# Designing a minibinder for the DUF503 domain-containing protein from Proteinivorax

Target sequence: MRVLYLEMDFKIYQCESLKVKRNISNSLAEKLRNKFNVSVAQKHFPNQKNKFMLGICSVSINLQQLDKLRQRIVNYIDNSEHEIEVDAIHHEIL

Starting binder: QEEEELSFELRLERLEFLKEIKSAAKYDFDQISQQGSEGGEGEEVLENFKALIKALAEILENQ

Every structure and every effect on binding described here comes from computer prediction, and none has been measured.

## Binder helix 1 near target K43, Y5 and E92

The first candidate makes the replacement E13R in binder helix 1, where the glutamate packs against target K43 and M53 and forms a salt bridge with K43. The change is predicted to strengthen binding. R13 keeps M53 but switches its salt bridge to target E7, which it also packs against, while binder R14 gains packing on target E92. The long, positive side chain probably suits these acidic strand residues. This design becomes the running best, and subsequent candidates carry R13 unless they replace it.

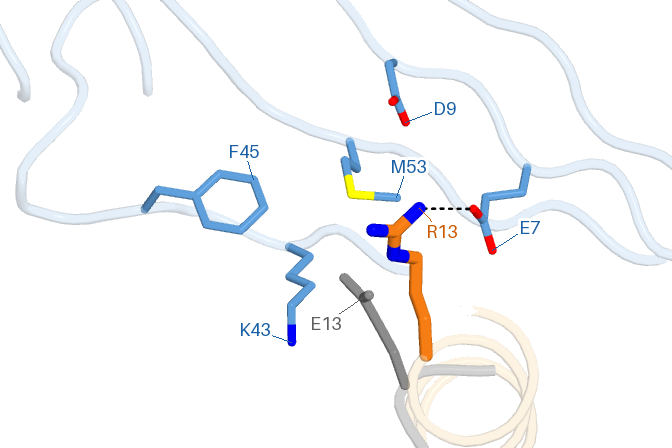
E13R near target E7, K43 and M53, with the old side chain gray, the new one orange and target residues blue. Dashes in these pictures mark polar contacts in a single prediction; the text counts only contacts that most of the models share.

L18R replaces a helix 1 leucine that rests on target Y5 and L94. Predicted affinity decreases sharply. R18 finds no steady contact and the binder shifts, costing R13 its packing on target E7 and R14 its packing on target Y5 and E92. A charged group is probably a poor fit for this hydrophobic patch.

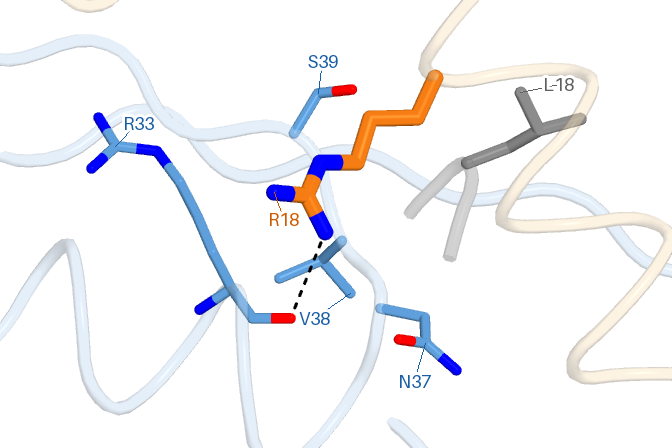
L18R with target R33, N37, V38 and S39, the old binder laid onto the new pose.

Binder R14 lies against target Y5 and E92 and forms a salt bridge with the latter. Replacing it in R14H is expected to reduce affinity greatly. Histidine still touches Y5 but loses E92, and binder R13 stops packing on target E7. Shorter and mostly uncharged, histidine likely cannot maintain the ion pair.

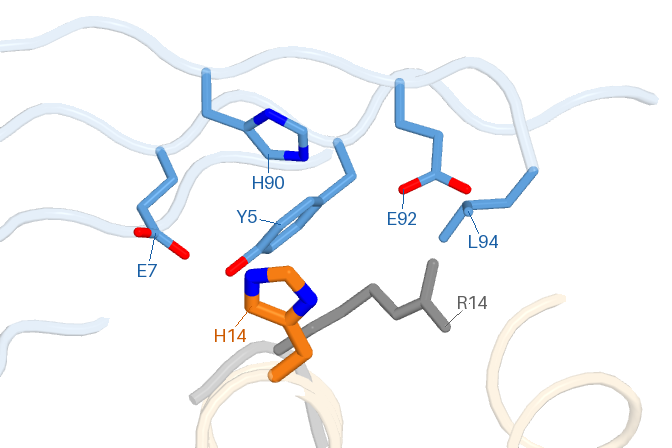
R14H beside target Y5, E7 and E92.

R14M+A55K changes the same arginine along with a helix 2 alanine that only grazes target V3. The pair is predicted to weaken binding severely. The binder has no reliable placement, so its new contacts are unknown. Methionine cannot form the bridge to target E92, and lysine brings charge toward a nonpolar residue; either could be responsible.

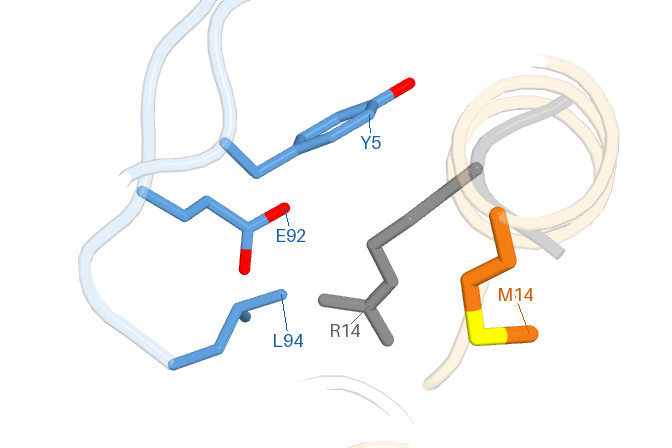
R14M near target Y5, E92 and L94, with the variant laid onto the earlier pose.

## The middle of helix 1 on the target's strands

Next comes F17Y+E20L. Binder F17 spreads across target Y5, E7, A41, Q42, K43, M53, L54 and G55, whereas binder E20 just brushes target A41 and Q42. This candidate is expected to hurt badly, and its binding geometry is uncertain. Such a closely surrounded ring may have no room for a hydroxyl, although the loss of the glutamate could also matter.

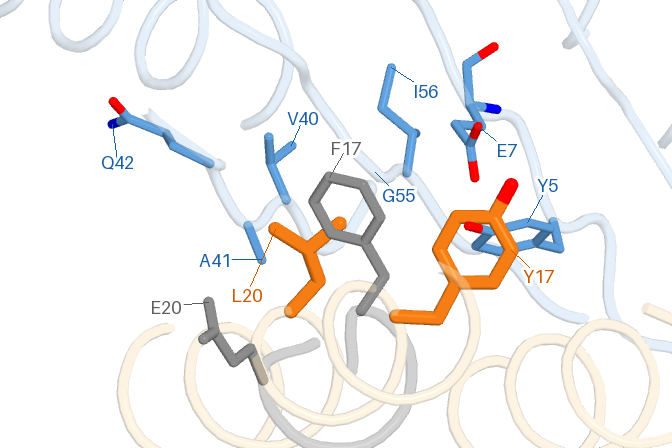
F17Y+E20L near target Y5, E7, A41, Q42 and G55, superimposed on the earlier pose.

R13F+E20R replaces the binder arginine that touches target E7 and M53, together with the lightly engaged E20. A large decrease in predicted affinity follows, with no dependable model of the complex. Phenylalanine cannot keep the salt bridge to target E7, and R20 may bring positive charge too near target K43. The two effects cannot be separated.

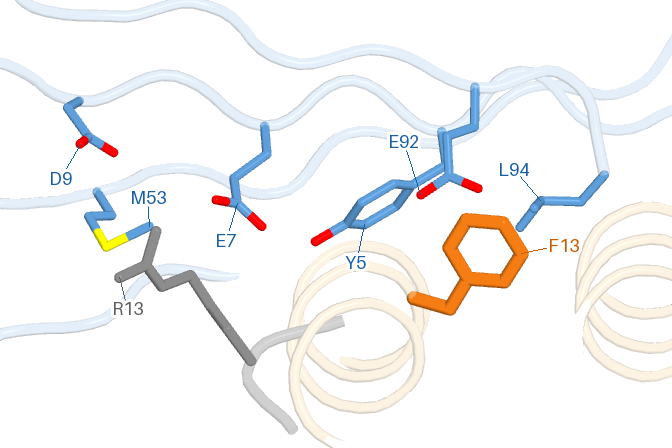
R13F near target E7, D9 and M53, superimposed on the earlier pose.

In R14A+A24R, the binder arginine paired with target E92 becomes small, while a helix 1 alanine that skims target V40 becomes large and positive. Binding is predicted to weaken greatly, and the pose is left unresolved. Losing the E92 bridge is a plausible cause, but R24 may contribute.

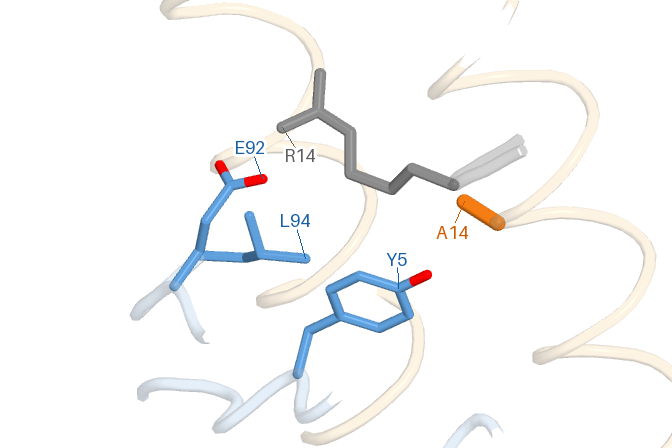
R14A near target Y5, E92 and L94, with the variant placed on the earlier pose.

Binder I21 sits among target Y5, S39, A41, G55, I56 and C57, and I21G removes its side chain. This replacement alone is expected to reduce affinity drastically. No trustworthy pose emerges. Isoleucine probably fills the space above the target's small side chains, whereas glycine would leave a cavity and could loosen the helix.

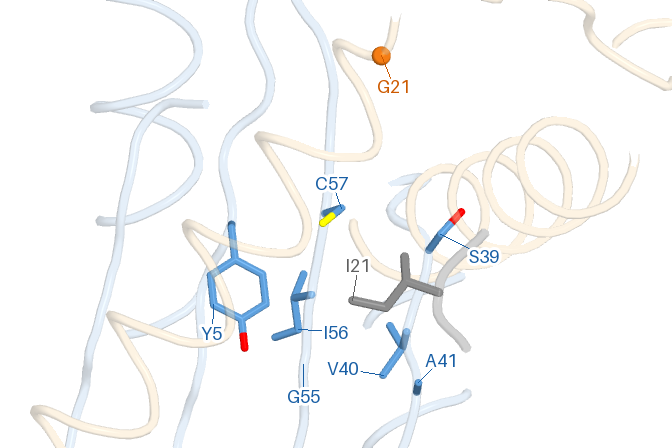
I21G near target Y5, S39, A41, G55 and C57, overlaid on the earlier pose.

## Both binder helices along the sheet

On helix 2, L52V shortens a leucine that contacts target V3, C57, S58 and V59. Predicted affinity falls steeply. Valine retains only V59, and new packing between binder L56 and target C57 does not make up the difference. Leucine's reach seems necessary to cover this patch, and valine is also less comfortable in a helix.

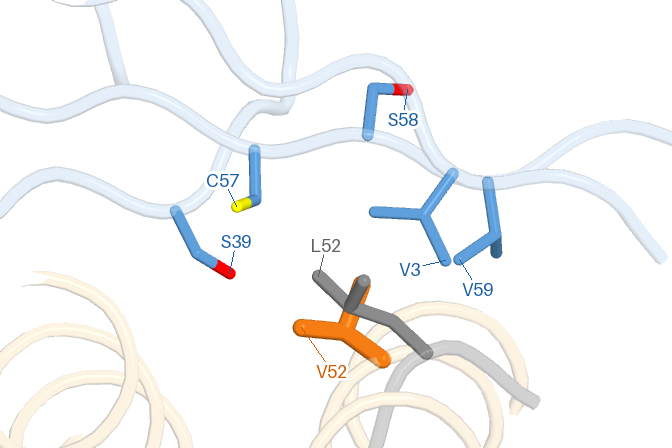
L52V beside target V3, C57, S58 and V59.

A25G removes a helix 1 methyl group that makes only glancing contact with target S39. It is expected to hurt substantially, and the binder cannot be placed with confidence. So slight a contact does not explain the result; glycine's flexibility may destabilize the helix.

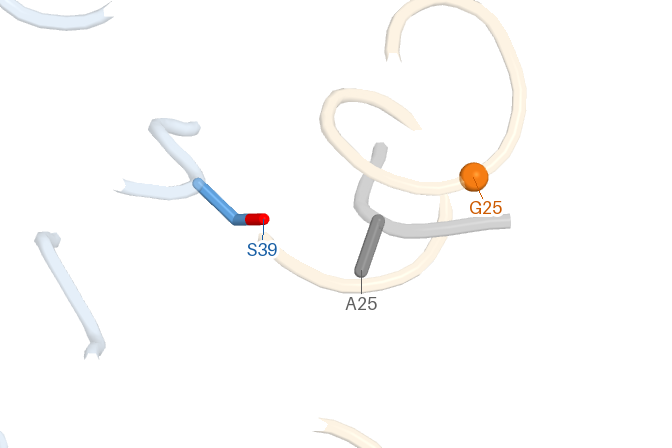
A25G near target S39, overlaid on the earlier pose.

E16K+E20A changes two helix 1 glutamates: E16 forms a salt bridge with target K43, and E20 lies at the fringe of target A41 and Q42. The combination is predicted to weaken binding markedly and yields no settled pose. K16 would turn attraction to K43 into repulsion, a likely cost, though neither replacement is tested alone.

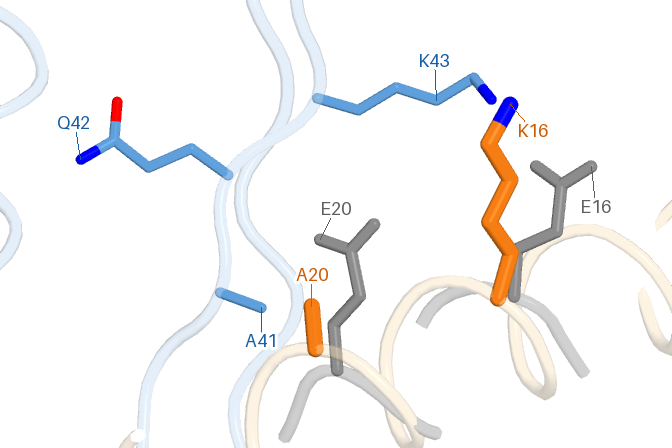
E16K+E20A near target A41, Q42 and K43, superimposed on the earlier pose.

R14K returns to the binder arginine that packs on target Y5 and pairs with E92. Predicted affinity is essentially unchanged. Lysine preserves the Y5 contact and the salt bridge, though not the packing on E92. Alongside the histidine, methionine and alanine candidates, this suggests that a long, positive side chain is what matters here. The running best keeps R14.

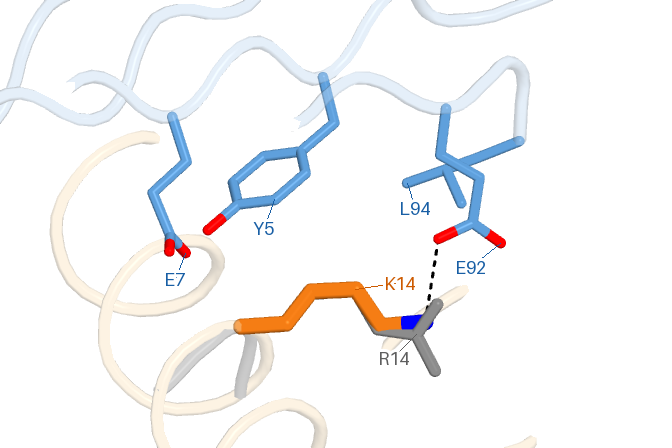
R14K beside target Y5, E7, E92 and L94.

F17M+E20D exchanges the binder ring lying between target Y5 and M53 for a flexible chain, and shortens the glutamate near target A41 and Q42. Together they are expected to reduce affinity severely, leaving the arrangement of the complex in doubt. Methionine may cover the sheet less well than a flat ring, and aspartate favors helices less than glutamate does. Their shares of the loss are unknown.

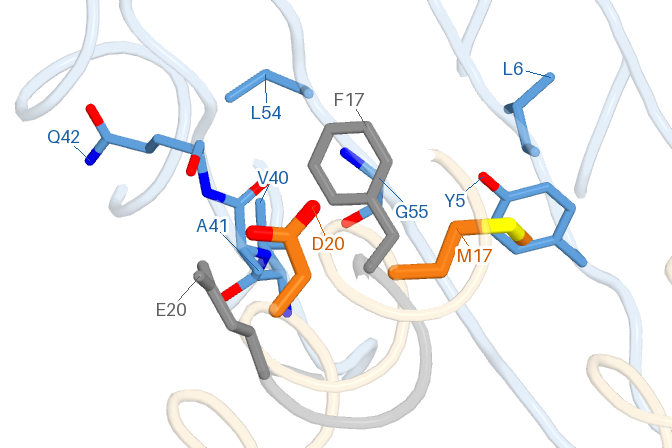
F17M+E20D near target Y5, A41, Q42 and G55, overlaid on the earlier pose.

E20K+L52I reverses the charge of the binder's peripheral E20 and reshapes the leucine resting on target V3, C57, S58 and V59. Predicted affinity decreases by a wide margin, without a credible pose. Isoleucine branches close to the backbone, as valine does, and may fit similarly poorly, but the lysine could be equally at fault.

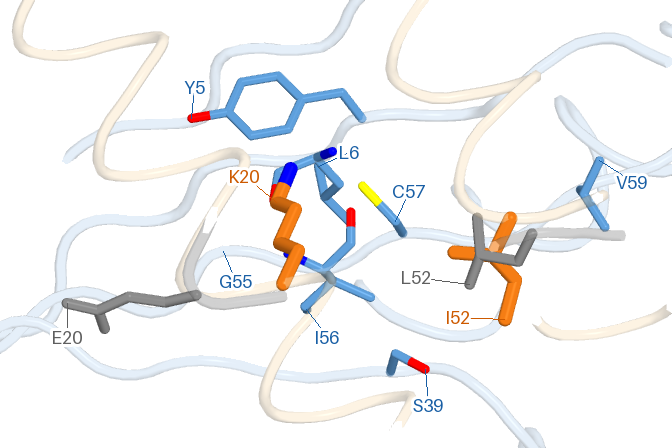
E20K+L52I near target S39, C57 and V59, with the variant placed on the earlier pose.

E20H+I21Q alters binder neighbors, one scarcely touching target A41 and Q42, the other nestled against target Y5, G55 and C57, among others. This candidate is predicted to weaken binding greatly, and its contacts cannot be assigned. Burying a polar amide in place of isoleucine is probably costly, consistent with I21G if the site needs hydrophobic bulk. The histidine's role remains open.

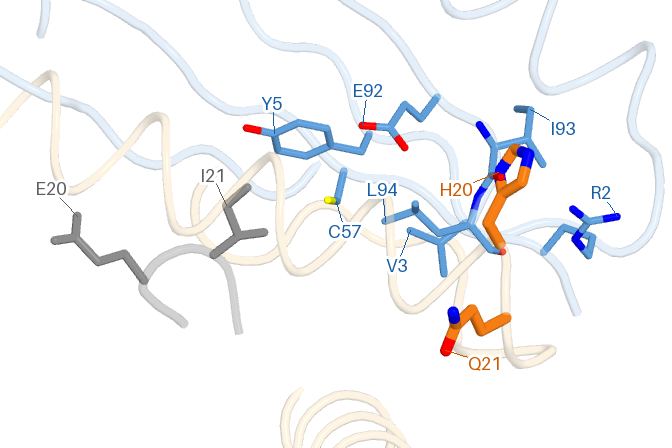
E20H+I21Q with target V3, Y5, C57 and L94, superimposed on the earlier pose.

## The edge near target V40 and V59

A24E+N48H changes one position on each binder helix: A24 grazes target V40, and N48 grazes target V59. The pair is expected to enhance affinity and becomes the running best. E24 forms a salt bridge with R33 on a target helix and packs against target V40 and A41. H48 packs on target N37 and V59, and hydrogen-bonds to target S58 and the backbone of loop residue N37. Binder D28 also gains a hydrogen bond to target S39, and binder F49 gains packing on target V38.

The larger polar side chains appear to reach partners that the originals could not, though neither can be credited alone. The nearby R33 also offers a possible reason why arginine at binder position 24 may have been unwelcome.

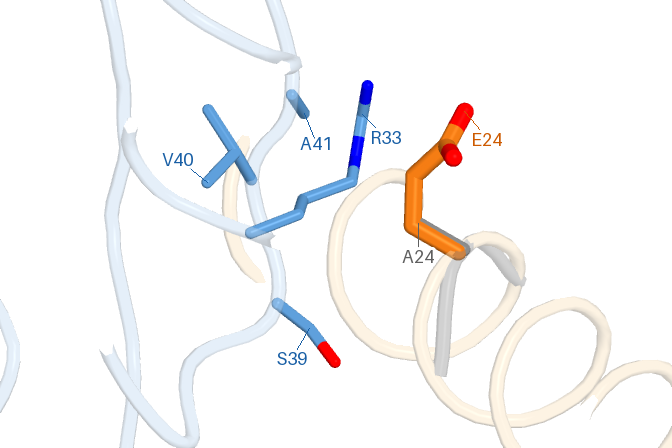
A24E beside target R33, S39, V40 and A41.

## What the target wants from a binder

The best design overall carries E13R+A24E+N48H. It is predicted to bind far more strongly than the starting binder, and its interface is modelled with confidence.

Final binder: QEEEELSFELRLRRLEFLKEIKSEAKYDFDQISQQGSEGGEGEEVLEHFKALIKALAEILENQ

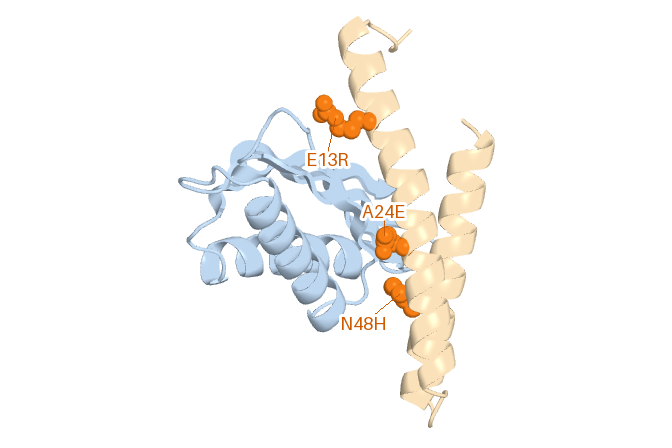
The whole final complex, with the target pale blue, the binder pale orange and side chains that differ from the start as orange spheres.

The predictions favor a hydrophobic center laid across the target's strands. Binder L18 covers target Y5 and L94, I21 fills the space around target A41, G55 and C57, and L52 reaches target C57, S58 and V59. Phenylalanine is the safest choice at binder position 17, although its alternatives appear only in paired replacements. Binder F49, against target N37 and V38, and binder I59, against target V3 and L94, extend the packing but are untested.

Around this center, the predictions favor matched charges: arginine at binder position 13 for target E7, arginine or lysine at 14 for target E92, and glutamates at 16 and 24 for target K43 and R33. At the loop edge, they support binder H48, in combination with E24, for hydrogen bonds to target N37 and S58.

They argue against placing charge at binder position 18, shortening L52, removing the positive charge at 14, or putting glycine at 21 or 25. Binder E20 is also best left in place: every candidate that changes it is predicted to bind much more weakly, but each carries a second replacement, so its own importance is unresolved.